A phenylalanine on a helix of the PqqA binding protein from Pseudomonadota was the most distinctive residue of this site, an aromatic ring on a surface rich in acidic side chains. The binder was an antibody Fv, and its residues, like the target's, are numbered sequentially along each chain. Binding was never measured, and all structures and outcomes here are computed predictions.

Target sequence: MNDPETTPPEIRRDAVPRIARGHRLQFEPAQDCHVLLYPEGMVTLNPSAAEILGRCDGARTVAELCAALSADFGGAAVDDDVHHFLQLARSHGWVTLD

Starting design: VH: QVQLQESGPGLVKPSETLSLTCTVSGFSITKSLLHWVRQAPGKGLEWLGVIGIGGYTNYNTPFTSRLTISVDTSKNQFSLKLSSVTAADTAVYYCARSDLSAIDHWGQGTLVTVSS VL: EIVLTQSPDFQSVTPKEKVTITCRASQSVYSGLHWYQQKPDQSPKLLIKHASTLMSGIPSRFSGSGSGTDFTLTINSLEAEDAATYYCQQYSNVRMTFGQGTKLEIK

Modelled complex:
Amino acid sequence: MNDPETTPPEIRRDAVPRIARGHRLQFEPAQDCHVLLYPEGMVTLNPSAAEILGRCDGARTVAELCAALSADFGGAAVDDDVHHFLQLARSHGWVTLD
Amino acid sequence: QVQLQESGPGLVKPSETLSLTCTVSGFSITKSLLHWVRQAPGKGLEWLGVIGIGGYTNYNTPFTSRLTISVDTSKNQFSLKLSSVTAADTAVYYCARSDLSAIDHWGQGTLVTVSS
Amino acid sequence: EIVLTQSPDFQSVTPKEKVTITCRASQSVYSGLHWYQQKPDQSPKLLIKHASTLMSGIPSRFSGSGSGTDFTLTINSLEAEDAATYYCQQYSNVRMTFGQGTKLEIK
């Protein structure tokens, strides 16, 4: 018996997030924000989502992503925020985690 | 340490533009998510919008046609402009800094009254 | 838009009692629900992040629980200084939203 609803899937620190196939992160000057484009439409992103997704390159681990993002946010602790966002992004099909 | 302080006129006439500035210290505005939140007298908190590290913004839907949030990095300030105000825009306005999900530092708040 | 509905809107409370405030989200925010305290004539203060993580400097009588759509803030033994309005908040999508607030006042 698999019971994923009682415990949300954890995001492993050694997982390697990548923007899902068919999705593309893009800045939209007319809206002055980032969007995630996909065949059926687009999603307007808040600045947090844009910062995290911009580092989901399929080449760095979650741990490395957190370190890079923390450096860009002046050393802020970002691990919980990244974890929370990646759970949401996975559930929406925006990213894959290997 | 981390401080945010709102400034601007406390009284604005209807149909004019409400303009506020937030002066920050103890952190770099180019490495932060910066918000405006307001609270009408006796009411709850209403998020107005955010400006991100790259200068891009998200505005709450009711305000998309009237709200502009901008930064002035040379002065370590960010600002709010809300056009075509009415009495319904009377509120305490807060500038704020967030991490990726929650506001962790708030300005003191400034009351702006919209009245003829 | 994710609507956050708090309960109750208002509660008269006695010191030393346990107080429970709830927040319901109109759709799942997973653990992305945060709690603020706002005392009269003051700015809000972040109490709890990600449903249950108590912020530094917040008394241990405060705790939070929940995930998905149903969240609870608990004050285990109320003190008079806890009289304030409490807000839940989420930022899981493009719009940050707050609950309508729960005002606690001392009997």

In the starting model, that phenylalanine, target F73, lay against heavy-chain K31, L33, I53 and L100. The light chain reached target N46 and the helix bearing D81, H84 and L88. Each trial was built on the running best and compared with it, beginning with this design.

Trial 1 combined heavy-chain V50W with light-chain V29L, and the modelled interaction got weaker. Heavy-chain V50 in CDR-H2 had rested on target P47, while light-chain V29 in CDR-L1 only grazed target H84. The variant could not be placed reliably. Tryptophan may have been too bulky beside the proline, although neither mutation was tested alone.

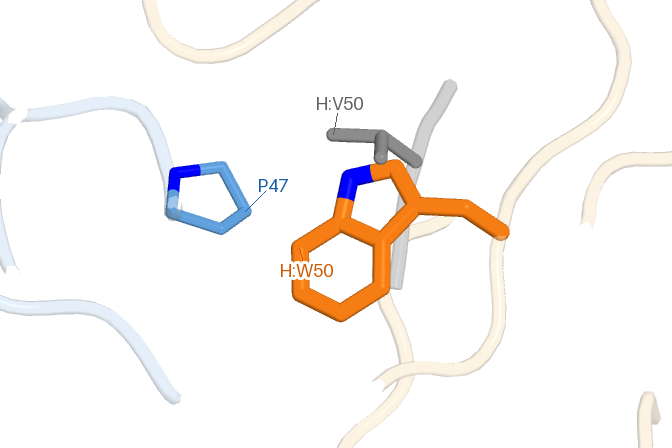
Heavy-chain V50W beside target P47, with the old side chain in gray, the new one in orange and the target in blue. In every panel, a dashed line is a polar contact in that particular model; the text goes by what most predictions agree on, which may be fewer bonds.

Trial 2, heavy-chain I53V with light-chain S92A, left the modelled interaction about the same. In CDR-H2, the shorter valine still lay against target F73, suggesting that isoleucine's extra carbon was dispensable. The CDR-L3 alanine, like the serine before it, made only glancing contact. The starting design remained the running best.

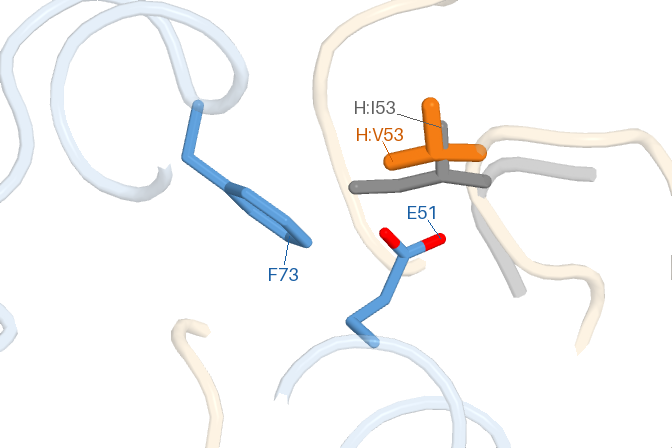
Heavy-chain I53V with target E51 and F73.

Heavy-chain L100G and light-chain K49D weakened the modelled interaction in trial 3. The CDR-H3 leucine had nestled among target S48, I52, F73, V78 and D81, and the framework lysine had formed a salt bridge with target D81. No dependable arrangement emerged for the variant. Removing a hydrophobic side chain and setting one acid against another could each have contributed.

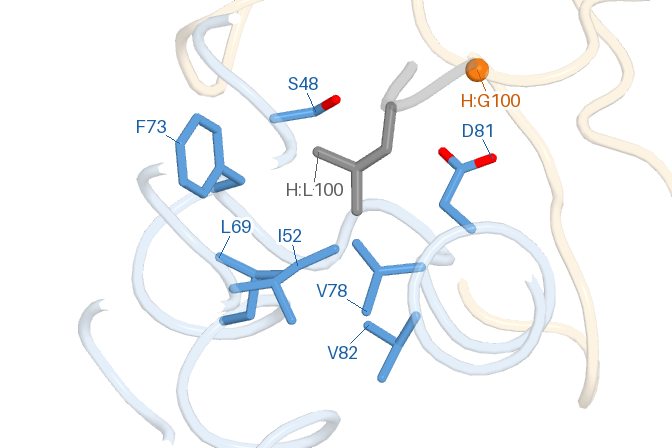
Heavy-chain L100G among target S48, I52, L69, F73, V78 and D81.

In trial 4, heavy-chain Y56W and light-chain H50Q also gave a weaker modelled interaction. The CDR-H2 tyrosine had covered target F27, C33, H34 and P47. The CDR-L2 histidine had lain against target D80, D81 and H84, hydrogen bonding to D81. Either ring may have fitted better than its replacement, but the new complex was too uncertain to interpret.

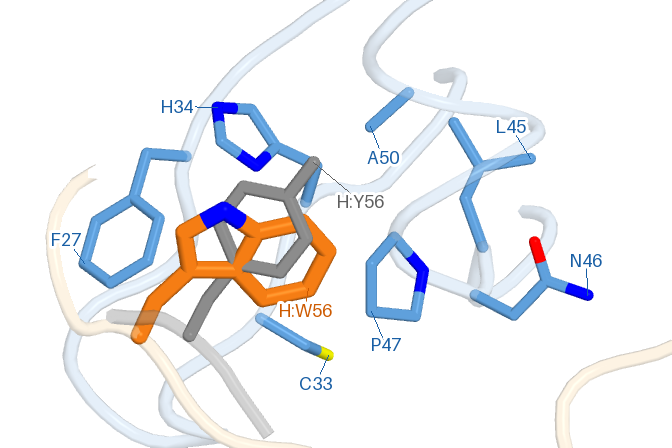
Heavy-chain Y56W near target F27, C33, H34 and P47.

Trial 5 introduced heavy-chain D99S, and the modelled interaction got stronger. This CDR-H3 aspartate had held its negative charge close to target D81, whereas serine formed a hydrogen bond with that residue. Replacing a repulsion with a small neutral donor plausibly explained the gain. The variant became the running best.

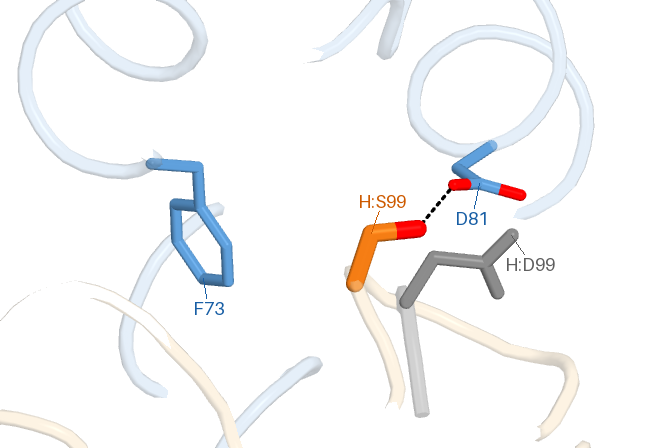
Heavy-chain D99S with target F73 and D81.

With heavy-chain G52S/G54R in trial 6, the modelled interaction became much stronger. These CDR-H2 glycines had scarcely reached the target. Now the serine sat against target P47, and the arginine formed a salt bridge with target E51, despite lying near the positive target R55. Heavy-chain Y56 also gained contact with target D32, while heavy-chain L33 lost contact with target S48. Added packing and charge pairing may both have helped, but their shares could not be separated. Both mutations were carried forward.

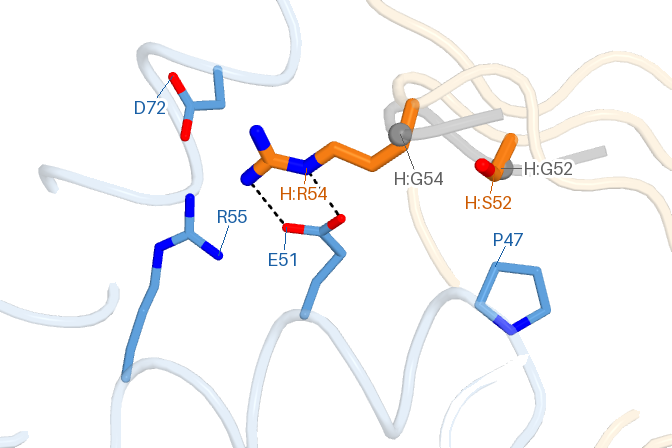
Heavy-chain G52S/G54R with target P47, E51, R55 and D72.

Light-chain S92Y/R95I, in trial 7, strengthened the modelled interaction. In CDR-L3, the serine had merely brushed target N46. The tyrosine made a backbone hydrogen bond to it, leaned on target L88 and hydrogen bonded to target H92. Heavy-chain N58 also gained a hydrogen bond to the backbone of target D32. Neither arginine nor isoleucine at light-chain position 95 touched the target steadily, though an indirect effect on the loop was possible. The pair joined the running best.

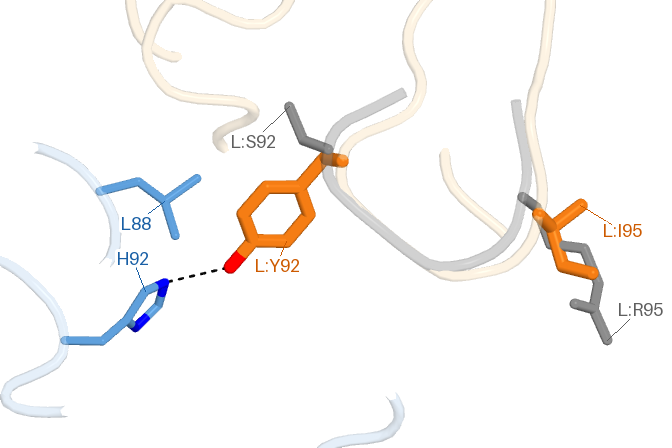
Light-chain S92Y/R95I with target L88 and H92.

Trial 8 paired heavy-chain S32A with light-chain N93S, and the modelled interaction was essentially unchanged. The CDR-H1 position skimmed target F73 with either side chain. In CDR-L3, a backbone hydrogen bond to target N46 disappeared, while heavy-chain S99 settled against target F73. The lost bond was apparently minor or compensated, and neither mutation was kept.

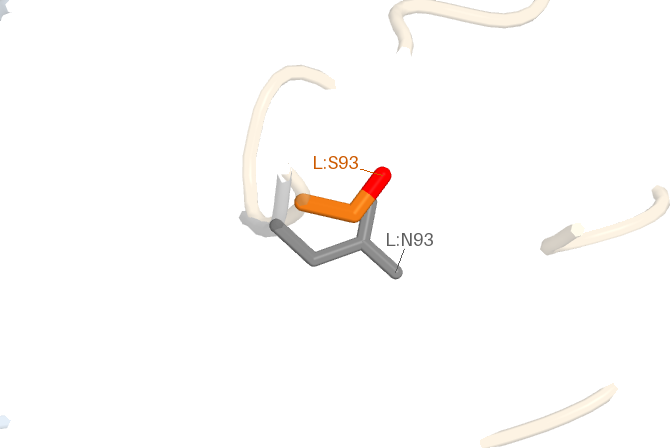
Light-chain N93S, with no target residue near enough to be drawn.

For heavy-chain K31W/S52N in trial 9, the modelled interaction came out weaker. The CDR-H1 lysine had hydrogen bonded to the backbone of target A71 and lain along D72, F73 and G74. Tryptophan retained only the contacts with target F73 and G74, while asparagine still met target P47. Elsewhere, heavy-chain L33 lost target F73, heavy-chain L100 lost target I52, and light-chain N93 lost its bond to target N46. Either larger side chain may have shifted the fit.

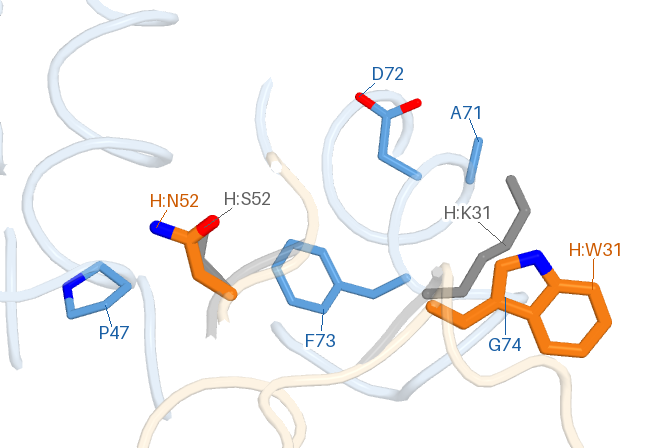
Heavy-chain K31W/S52N with target P47, A71, D72, F73 and G74.

Heavy-chain L33E made no clear difference to the modelled interaction in trial 10. The CDR-H1 leucine had packed against target P47 and F73, whereas glutamate hydrogen bonded to the backbone and side chain of target S48. Heavy-chain S99 also gained contact with target F73. The new contacts seemed to balance the lost packing, and the running best kept its leucine.

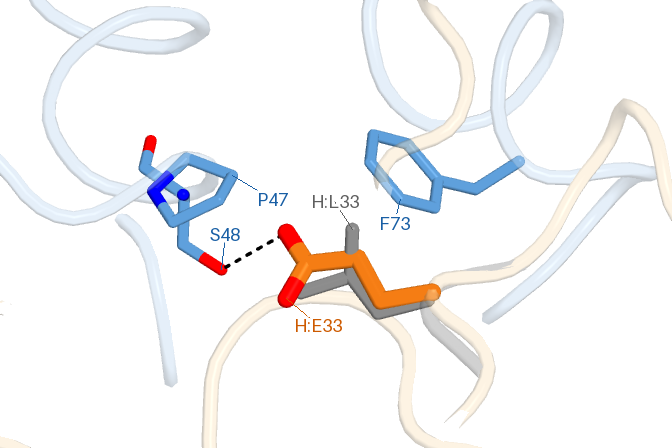
Heavy-chain L33E with target P47, S48 and F73.

Trial 11 reversed an earlier mutation through heavy-chain S99D, and the modelled interaction stayed about level. By now the serine only brushed target S48, F73, A76 and D81. Aspartate again put negative charge near target D81, and heavy-chain L100 lost contact with target I52. These contacts did not explain the lack of a penalty, so the benefit in trial 5 may have depended on the surrounding sequence. Serine was retained.

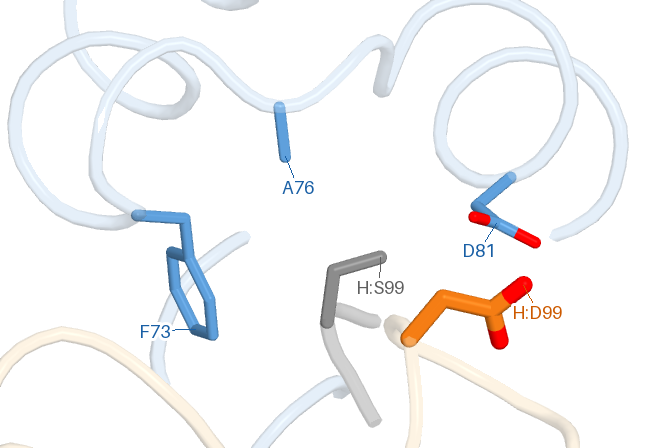
Heavy-chain S99D with target F73, A76 and D81.

In trial 12, light-chain H50V/N93H made the modelled interaction weaker. Valine kept the CDR-L2 contact with target H84 but lost D80 and D81, and the new CDR-L3 histidine lacked the backbone bond to target N46. Light-chain S31 also lost a hydrogen bond to target H84, and heavy-chain L100 lost target I52. Since losing the same CDR-L3 bond was tolerated in trial 8, light-chain H50V seemed the likelier cause, though it was not isolated.

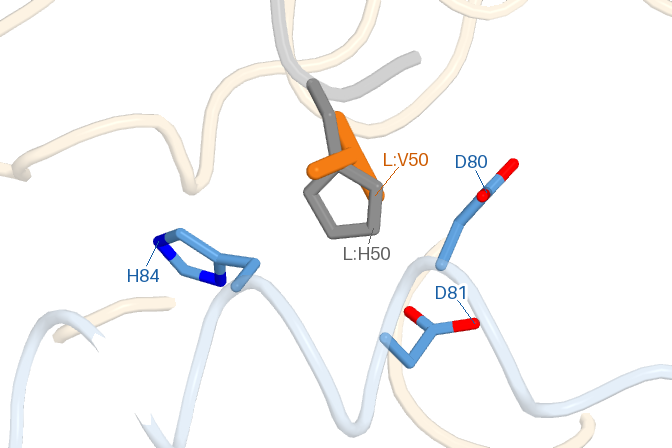
Light-chain H50V with target D80, D81 and H84.

Trial 13 brought in heavy-chain T30Y/L100K, and the modelled interaction got much weaker. The CDR-H1 threonine had hardly touched target D72, whereas the leucine had occupied a hydrophobic patch formed by target I52, L69, F73 and V78. The prediction gave no trustworthy placement for the variant. Burying a charge in that patch was a likely cost, although the bulky tyrosine could also have interfered.

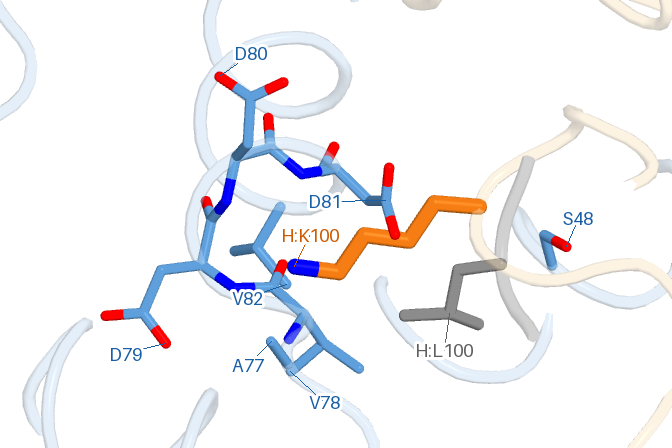
Heavy-chain L100K, laid onto the earlier design's pose, near target S48, V78, D81 and V82.

With heavy-chain S99N and light-chain N93G in trial 14, the modelled interaction held steady. Asparagine rested on target F73 and A76, which serine had only grazed. Glycine preserved the backbone hydrogen bond to target N46, a kind of bond that needs no side chain. The extra packing brought no evident gain, and the running best stood.

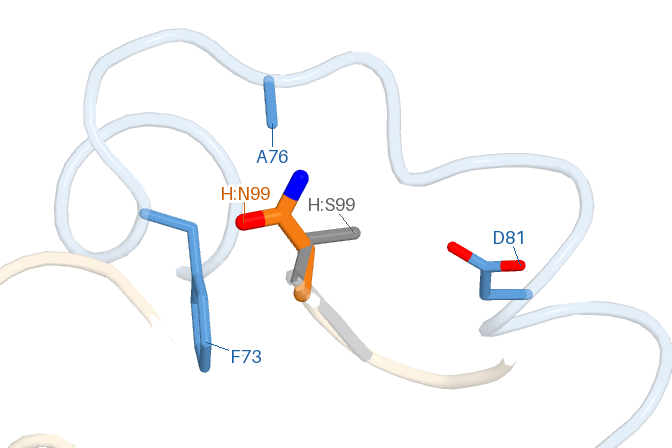
Heavy-chain S99N with target F73, A76 and D81.

Trial 15 joined heavy-chain S99N to light-chain Y92F, with little effect on the modelled interaction. The asparagine met target F73 and made a backbone hydrogen bond to target S48, as heavy-chain L100 lost its own. Phenylalanine kept the contacts with target N46 and L88 but, lacking a hydroxyl, lost the bond to target H92. That bond appeared dispensable here. Neither mutation was adopted.

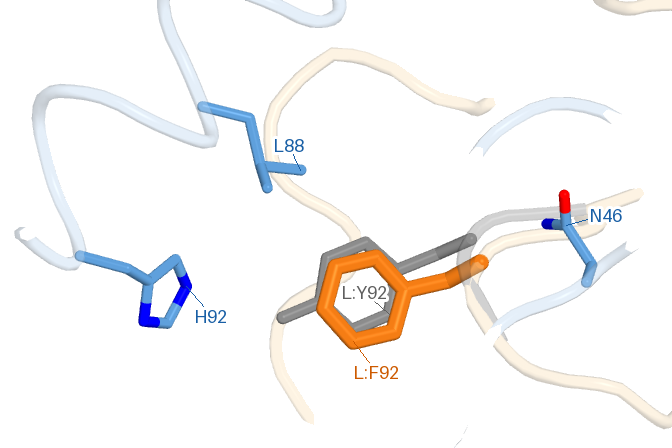
Light-chain Y92F with target N46, L88 and H92.

Light-chain Y30D/Y92S, in trial 16, left the modelled interaction much as it was. The CDR-L1 aspartate still touched target L88 but lost the tyrosine's contacts with target S91 and H92. The CDR-L3 serine kept only a faint contact with target N46. The contacts did not explain why these losses were tolerated, and the result cautioned against crediting trial 7 to its tyrosine alone. The mutations were not kept.

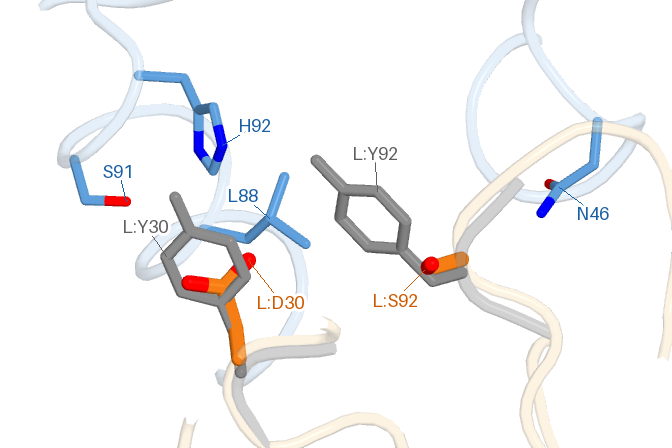
Light-chain Y30D/Y92S with target N46, L88, S91 and H92.

The best design overall was that of trial 7, carrying heavy-chain G52S/G54R/D99S and light-chain S92Y/R95I. Its interface was confidently predicted, and its modelled interaction was much stronger than that of the starting design.

Final design: VH: QVQLQESGPGLVKPSETLSLTCTVSGFSITKSLLHWVRQAPGKGLEWLGVISIRGYTNYNTPFTSRLTISVDTSKNQFSLKLSSVTAADTAVYYCARSSLSAIDHWGQGTLVTVSS VL: EIVLTQSPDFQSVTPKEKVTITCRASQSVYSGLHWYQQKPDQSPKLLIKHASTLMSGIPSRFSGSGSGTDFTLTINSLEAEDAATYYCQQYYNVIMTFGQGTKLEIK

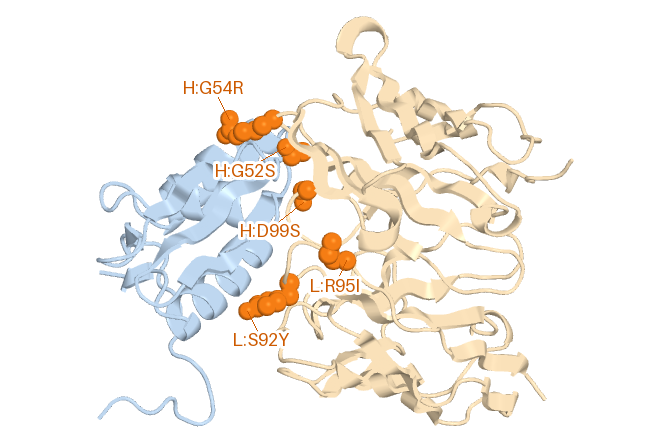
The whole final complex, with the target in pale blue, the binder in pale orange and the side chains that differ from the start as orange spheres.

Against this target, the predictions favored a hydrophobic side chain such as heavy-chain L100 in the patch around target F73. They favored heavy-chain S52 and R54 together, a small residue at target P47 and a positive one at target E51. Around target D81, the preferred arrangement had light-chain K49 and H50, with a neutral residue at heavy-chain position 99 whose advantage depended on context. Heavy-chain K31, V50 and Y56 appeared worth preserving, although each was changed only in a pair. Light-chain Y92 and I95 helped jointly, but light-chain positions 30, 92 and 93 and heavy-chain positions 32, 33 and 53 accepted alternatives. On the evidence of paired mutations, the predictions argued against glycine or lysine in the hydrophobic patch, an acid at light-chain position 49, replacing light-chain H50, and bulkier side chains beside target P47.